User: The target is a lumazine-binding protein from Flavobacteriales: MKTTRILCLGLTLFFSFNSHAQKEEKDLIKQTIETYFDGWMTGDTLKVGKAMHASCHLKFIKDDQITIINRKNYLAGFKLRPKMENTKGSILDINFTKNVASAKCEIETPKRVFTDYFNMIKLNGVWYIVDKISTNFEKK

The starting design is an 81-residue minibinder: NNVPFTPAQEKLLQQYKKEMEEDPPDSEDDFGEFMARFLEELARLGAETEADTKKVAQQMDQVYAMFLKQFEENQRKAAQQ

A model of the two together, with the target as the first chain:
Amino acid sequence: MKTTRILCLGLTLFFSFNSHAQKEEKDLIKQTIETYFDGWMTGDTLKVGKAMHASCHLKFIKDDQITIINRKNYLAGFKLRPKMENTKGSILDINFTKNVASAKCEIETPKRVFTDYFNMIKLNGVWYIVDKISTNFEKK
Amino acid sequence: NNVPFTPAQEKLLQQYKKEMEEDPPDSEDDFGEFMARFLEELARLGAETEADTKKVAQQMDQVYAMFLKQFEENQRKAAQQ
């Protein structure tokens, strides 16, 4: 009885502490992804570049071939634009273990949906996107 | 001043010029999305040709100015209706 109550109390406190730590890490991951979204929606090279580690590559299928773009070439063409006010970034799922994570995301414009899968690594207390695989399609 | 486009880059540019003519962006968001798609494909072709990042940036400057001018003219004409 007494040992069981102490054990249940300890397990409850343990789960609460771990739940808070999990939420804190997911919030940090979200911050990096939201910085990417904002930079993408404004053409802001500094914001997109802040979210992406120097090692980051972007991959997608074009003409039945895997296409790879490095971070440097991707960022080189950005132009600051008026913010895309009718465009929404959404984070659909986040999974992490220690210092590695994956996230499923969408950017929805009035006419198109971009689906992004991010692989991320935490380095020196900061989460970075180190890989993006993506596709997109026109909305009806 | 003009940075040359490879045949593959020129084909890409003709694709997007055709889209601008046939299904033009009708808002800032649609124009931003149009340019985002073009940038990704141009950056890919730049990497394949071993072009440095300076060439990709200069090519985007030229193309962005051209497409922005057409987008703004289309918006002005639409507002006159």

Where do they meet?

Expert: Binder helix 2 lies across target W40, Y74 and F114, with acidic side chains reaching target K62, K111, R112 and K132. Binder helix 3 follows the target from K72 to R81. Every structure and binding effect here is computed, not measured. Each mutant is compared with its parent, the best design so far.

User: Binder D30 and E33 form salt bridges with target K111 and R112, and A43 rests against target N73. Would you expect D30->K + E33->S + A43->G to loosen the hold?

Expert: Yes, the predicted hold is far looser, and no reliable pose emerges. Losing two acids beside basic target residues is a plausible cause, though glycine may also destabilize helix 2.

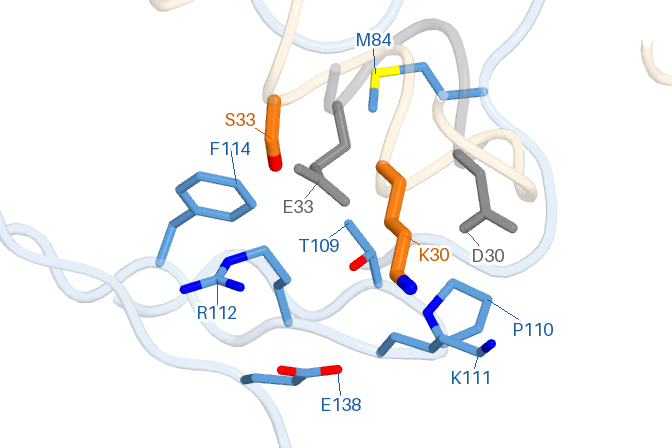
E33->S and D30->K near target K111, R112 and F114, with old side chains gray, new ones orange and target residues blue. Each close-up shows one of several predicted models, with close polar atoms joined by dashes; only those that persist from model to model count as bonds in the text.

User: Binder loop residue A47 grazes target N73. What is the predicted consequence of A47->G?

Expert: Improvement, and a large one, so this becomes the parent. The binder backbone at G47 and A43 now hydrogen-bonds to target N73, and binder L39 meets target Y74. Glycine's flexibility probably lets the loop settle closer.

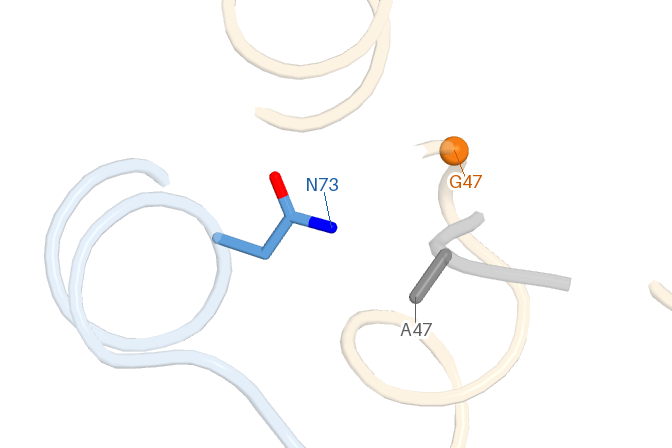
A47->G beside target N73.

User: R44, in binder helix 2, touches target F60 and T67 and sits near target K62. Does R44->G lose or gain affinity?

Expert: It gains predicted affinity and is carried forward. G44 only skims the target, but binder E40 and E41 reach target F60, and binder Q15 hydrogen-bonds to target K62, while binder L39 and A43 lose some contacts. Removing a bulky positive group near that lysine likely helps.

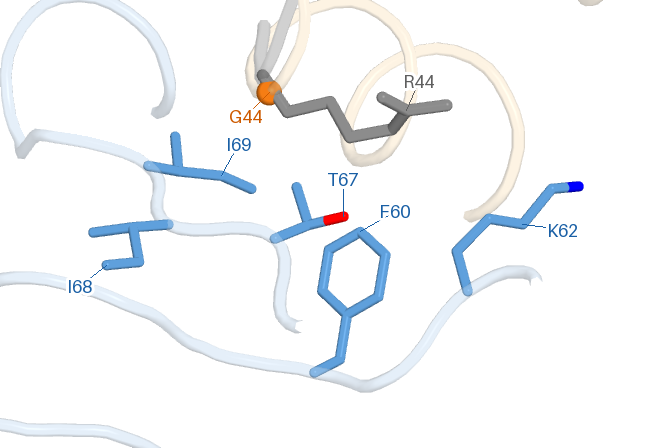
R44->G near target F60, K62 and T67.

User: Binder loop residue D26 pairs with target K111. Should D26->E loosen the hold?

Expert: No, the modelled hold is about the same, and the parent stays. The longer acid makes the same salt bridge.

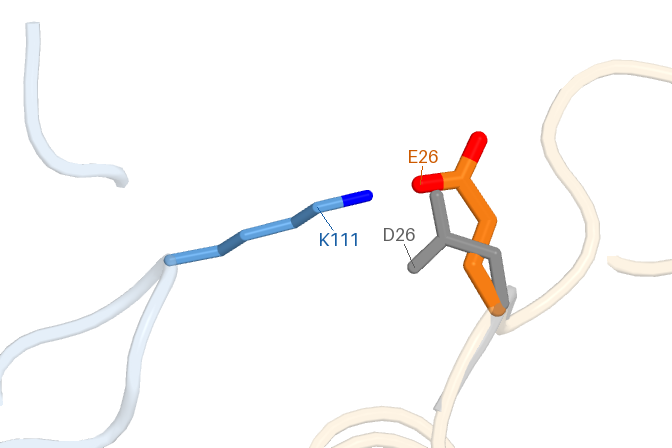
D26->E beside target K111.

User: Binder A43 touches target I69 and N73, loop residue E48 grazes target N70, and E50 in helix 3 pairs with target K72. What is the verdict on A43->L + E48->Q + E50->L?

Expert: A predicted decline. L43 adds contact with target Y74, but L50 loses the salt bridge, and binder E40 slips off target I69 and Y74. The lost charge or crowding by L43 could be responsible.

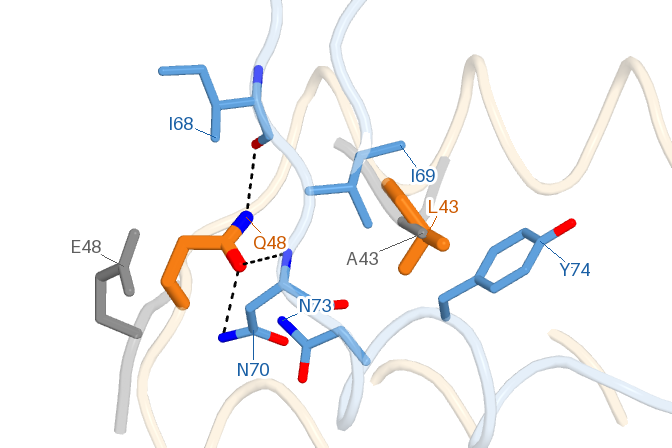
A43->L and E48->Q near target I69, N70, N73 and Y74.

User: Q15, in binder helix 1, hydrogen-bonds to target K62. Does Q15->E lose or gain affinity?

Expert: Neither, by prediction. E15 forms a salt bridge with that lysine but also approaches target D63, so attraction and repulsion may cancel.

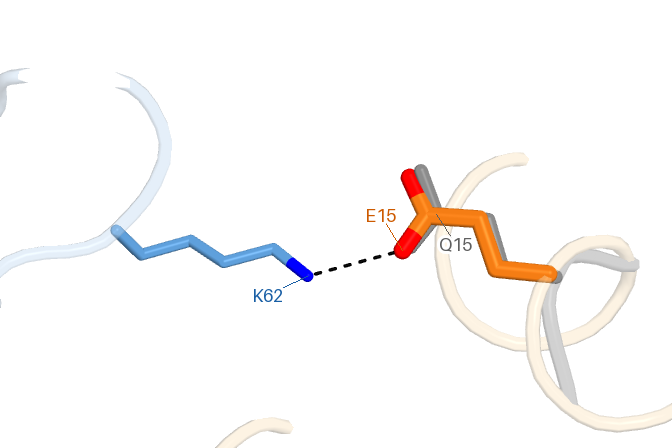
Q15->E beside target K62.

User: Binder D26 and D30 pair with target K111, while E40 lies against target F60, I69 and Y74 and pairs with K132. Would D26->E + D30->E + E40->M loosen the hold?

Expert: No, the computed hold is essentially unchanged. E30 keeps its salt bridge, E26 lets go, and binder D23 picks up target K111. M40 trades its charge pair for contact with target L58, so hydrophobic packing may compensate.

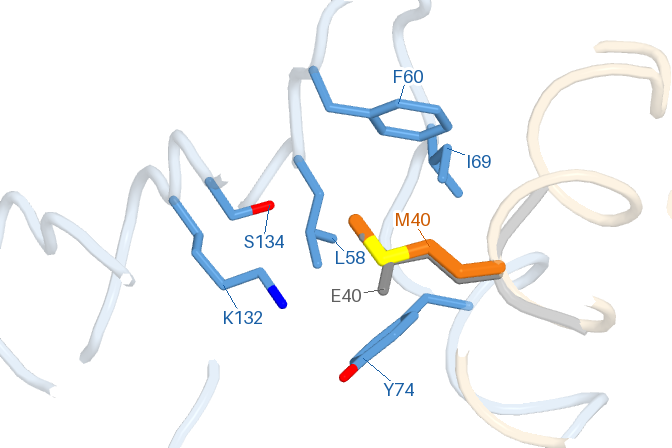
E40->M among target L58, F60, I69, Y74 and K132.

User: Binder A36 sits on target W40, E48 grazes target N70, and D61 in helix 3 pairs with target K79. Sum up A36->G + E48->G + D61->L.

Expert: A decline in expected binding. Both the tryptophan contact and the salt bridge disappear, and L61 merely brushes target L80. Either loss could matter, as could placing glycine within helix 2.

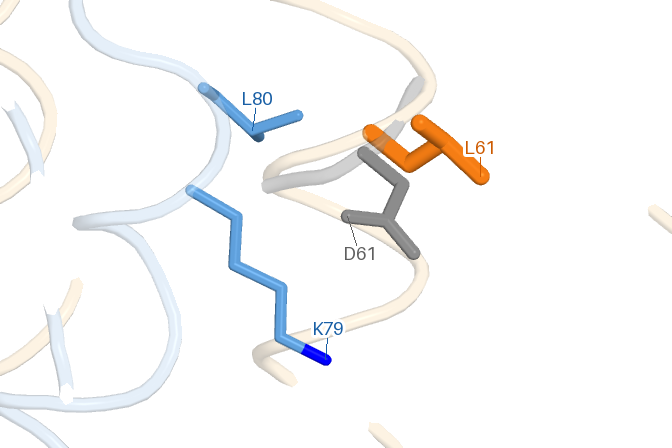
D61->L near target K79 and L80.

User: Binder D29 hydrogen-bonds to the target loop at E85, N86 and T87. Binder A43 touches target I69 and N73, and G44 skims target T67 to I69. Does D29->I + A43->V + G44->V lose or gain affinity?

Expert: It loses a great deal of predicted affinity and cannot be placed with confidence. Isoleucine's side chain cannot make those hydrogen bonds, and branched valines suit helices poorly, but the causes cannot be separated.

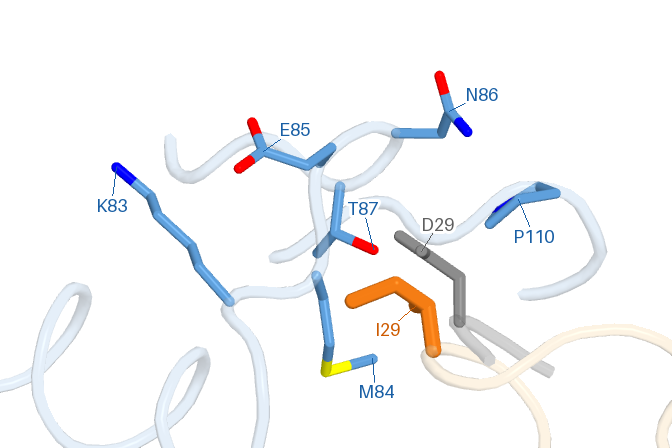
D29->I, overlaid on the parent's pose, near target E85, N86 and T87.

User: Binder Q15 bonds to target K62, while D61 and Y64 both contact target K79. Would you expect Q15->E + D61->W + Y64->Q to loosen the hold?

Expert: No, the predicted hold stays level. W61 finds no lasting partner, but E15 pairs with target K62 and Q64 hydrogen-bonds to the backbone of target G77, perhaps offsetting the loss.

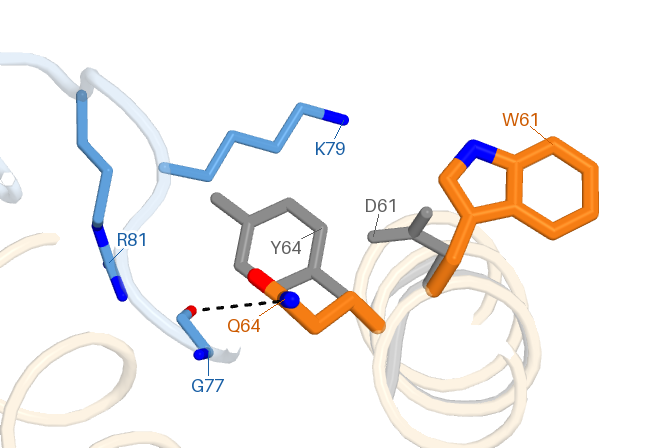
Y64->Q and D61->W near target G77, K79 and R81.

User: E33, in binder helix 2, lies against target T109, R112 and F114, pairing with the arginine. What is the predicted effect of E33->D?

Expert: Negligible. The shorter acid loses the salt bridge but keeps the packing and hydrogen-bonds to target T109, apparently an even trade.

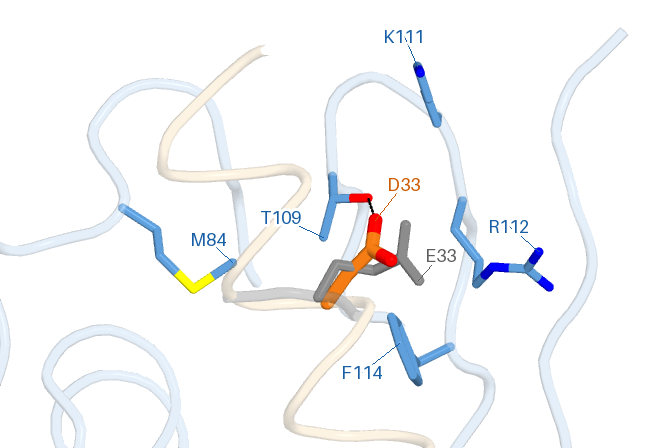
E33->D near target T109, R112 and F114.

User: Binder loop residue D23 is near target E138, L39 touches target G77, and E41 lies on target F60 and pairs with K62. Does D23->L + L39->F + E41->H lose or gain affinity?

Expert: It loses modelled affinity. L23 has no stable contact, while F39 and H41 keep their neighbours. Salt bridges vanish at binder positions 26, 41 and 50, which probably outweighs any relief from repulsion at 23.

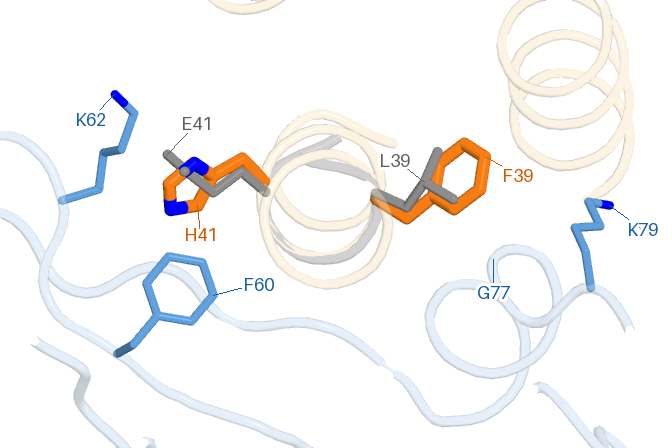
E41->H and L39->F near target F60, K62 and G77.

User: Back at binder E33, the partner of target R112, would E33->N loosen the hold?

Expert: Yes, it is predicted to loosen. N33 makes the same contacts as aspartate did, which suggests that negative charge matters here even without a direct salt bridge. Binder D29 also loses its bond to target E85.

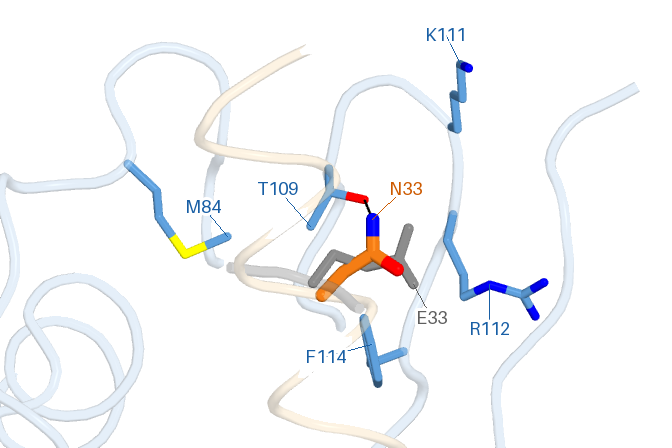
E33->N near target T109, R112 and F114.

User: Binder D29 bonds to the backbone of target E85, N86 and T87. Briefly, what does D29->E do?

Expert: Little to computed binding. E29 gives up target E85 but adds a hydrogen bond to the side chain of target N86. This loop seems to accept either acid.

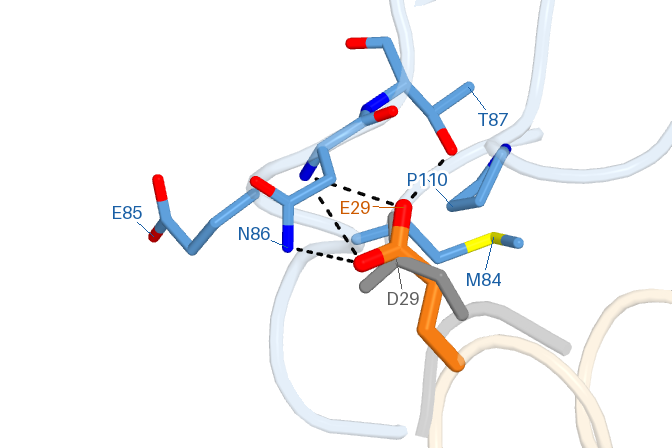
D29->E beside target E85, N86 and T87.

User: Binder L39 touches target G77, G44 skims target I69, and T53 in helix 3 contacts target K72 and N73. Does L39->G + G44->A + T53->R lose or gain affinity?

Expert: Neither gain nor loss is predicted. G39 gives up most of its contact, and A44 settles against target I69. R53 adds packing with target N73 and A76 but brings positive charge near K72, so the effects may balance.

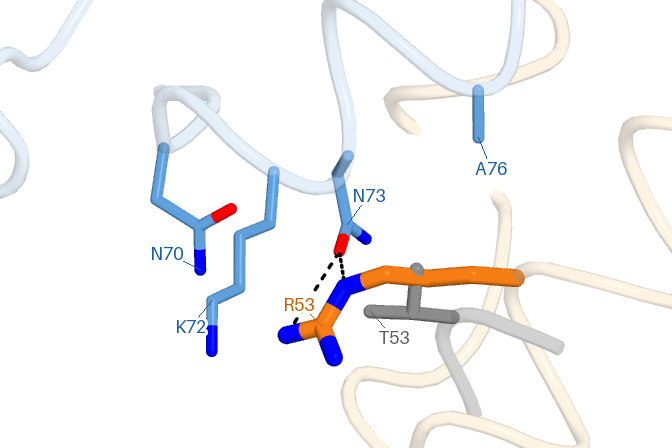
T53->R near target K72, N73 and A76.

User: In binder helix 1, L12 grazes target K62 and Q15 hydrogen-bonds to it, while binder E48 brushes target N70. Would L12->Y + Q15->H + E48->I loosen the hold?

Expert: Yes, the expected hold weakens. Y12 lies against target K62 and bonds to D63, but H15 loses its partner and I48 remains peripheral. The contacts do not clearly explain the drop.

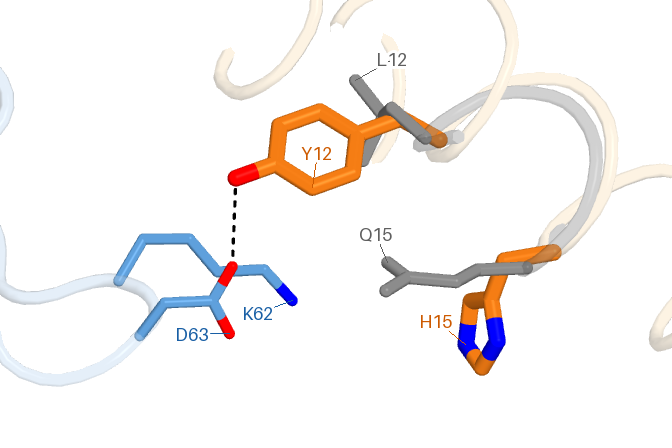
L12->Y and Q15->H near target K62 and D63.

User: Binder D26 pairs with target K111, L39 touches target G77, and loop residue G46 grazes target N73. What is predicted for D26->E + L39->G + G46->A?

Expert: Improvement, and all three changes are kept. E26 retains the salt bridge, while G39 and A46 hardly meet the target. Binder E33, V56 and M60 gain contacts with target T109, A76 and K79 respectively, though others are lost. The helices may sit better, but no single change can take the credit.

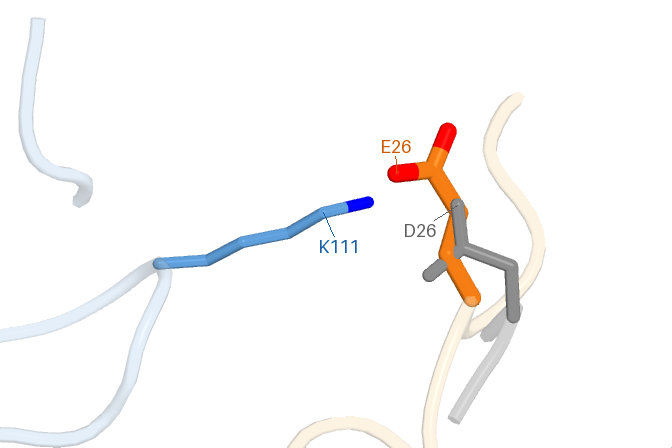
D26->E beside target K111.

User: Which design is best overall?

Expert: The one carrying D26->E + L39->G + R44->G + G46->A + A47->G, predicted to bind far better than the start: NNVPFTPAQEKLLQQYKKEMEEDPPESEDDFGEFMARFGEELAGLAGETEADTKKVAQQMDQVYAMFLKQFEENQRKAAQQ

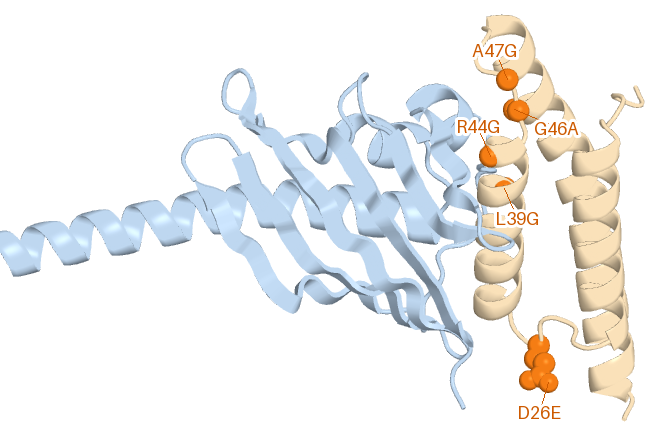
The final complex, with the target pale blue, the binder pale orange and side chains that differ from the start as orange spheres.

User: What does this target want from a binder?

Expert: The predictions favor an acidic helix 2 facing the target's lysines and arginine. Either acid serves at binder position 29, against the loop around target N86, and at 33, near target R112, where neutral asparagine does worse. Binder acids at 26, 30, 41, 50 and 61 pair with target lysines, though their charges are only ever removed alongside other changes.

For packing, the favored binder sets small A36 on target W40 and small A43 on target I69 and N73. Binder position 40 offers a long side chain to target F60 and Y74, with methionine tolerated in one combination. The clearest predicted gains come from glycine at binder 47, whose backbone reaches target N73, and glycine in place of arginine at binder 44.

The predictions argue against bulky positive charge near target K62, and most strongly against combinations that strip acids from binder 29, 30 or 33 while putting poor helix formers at 43.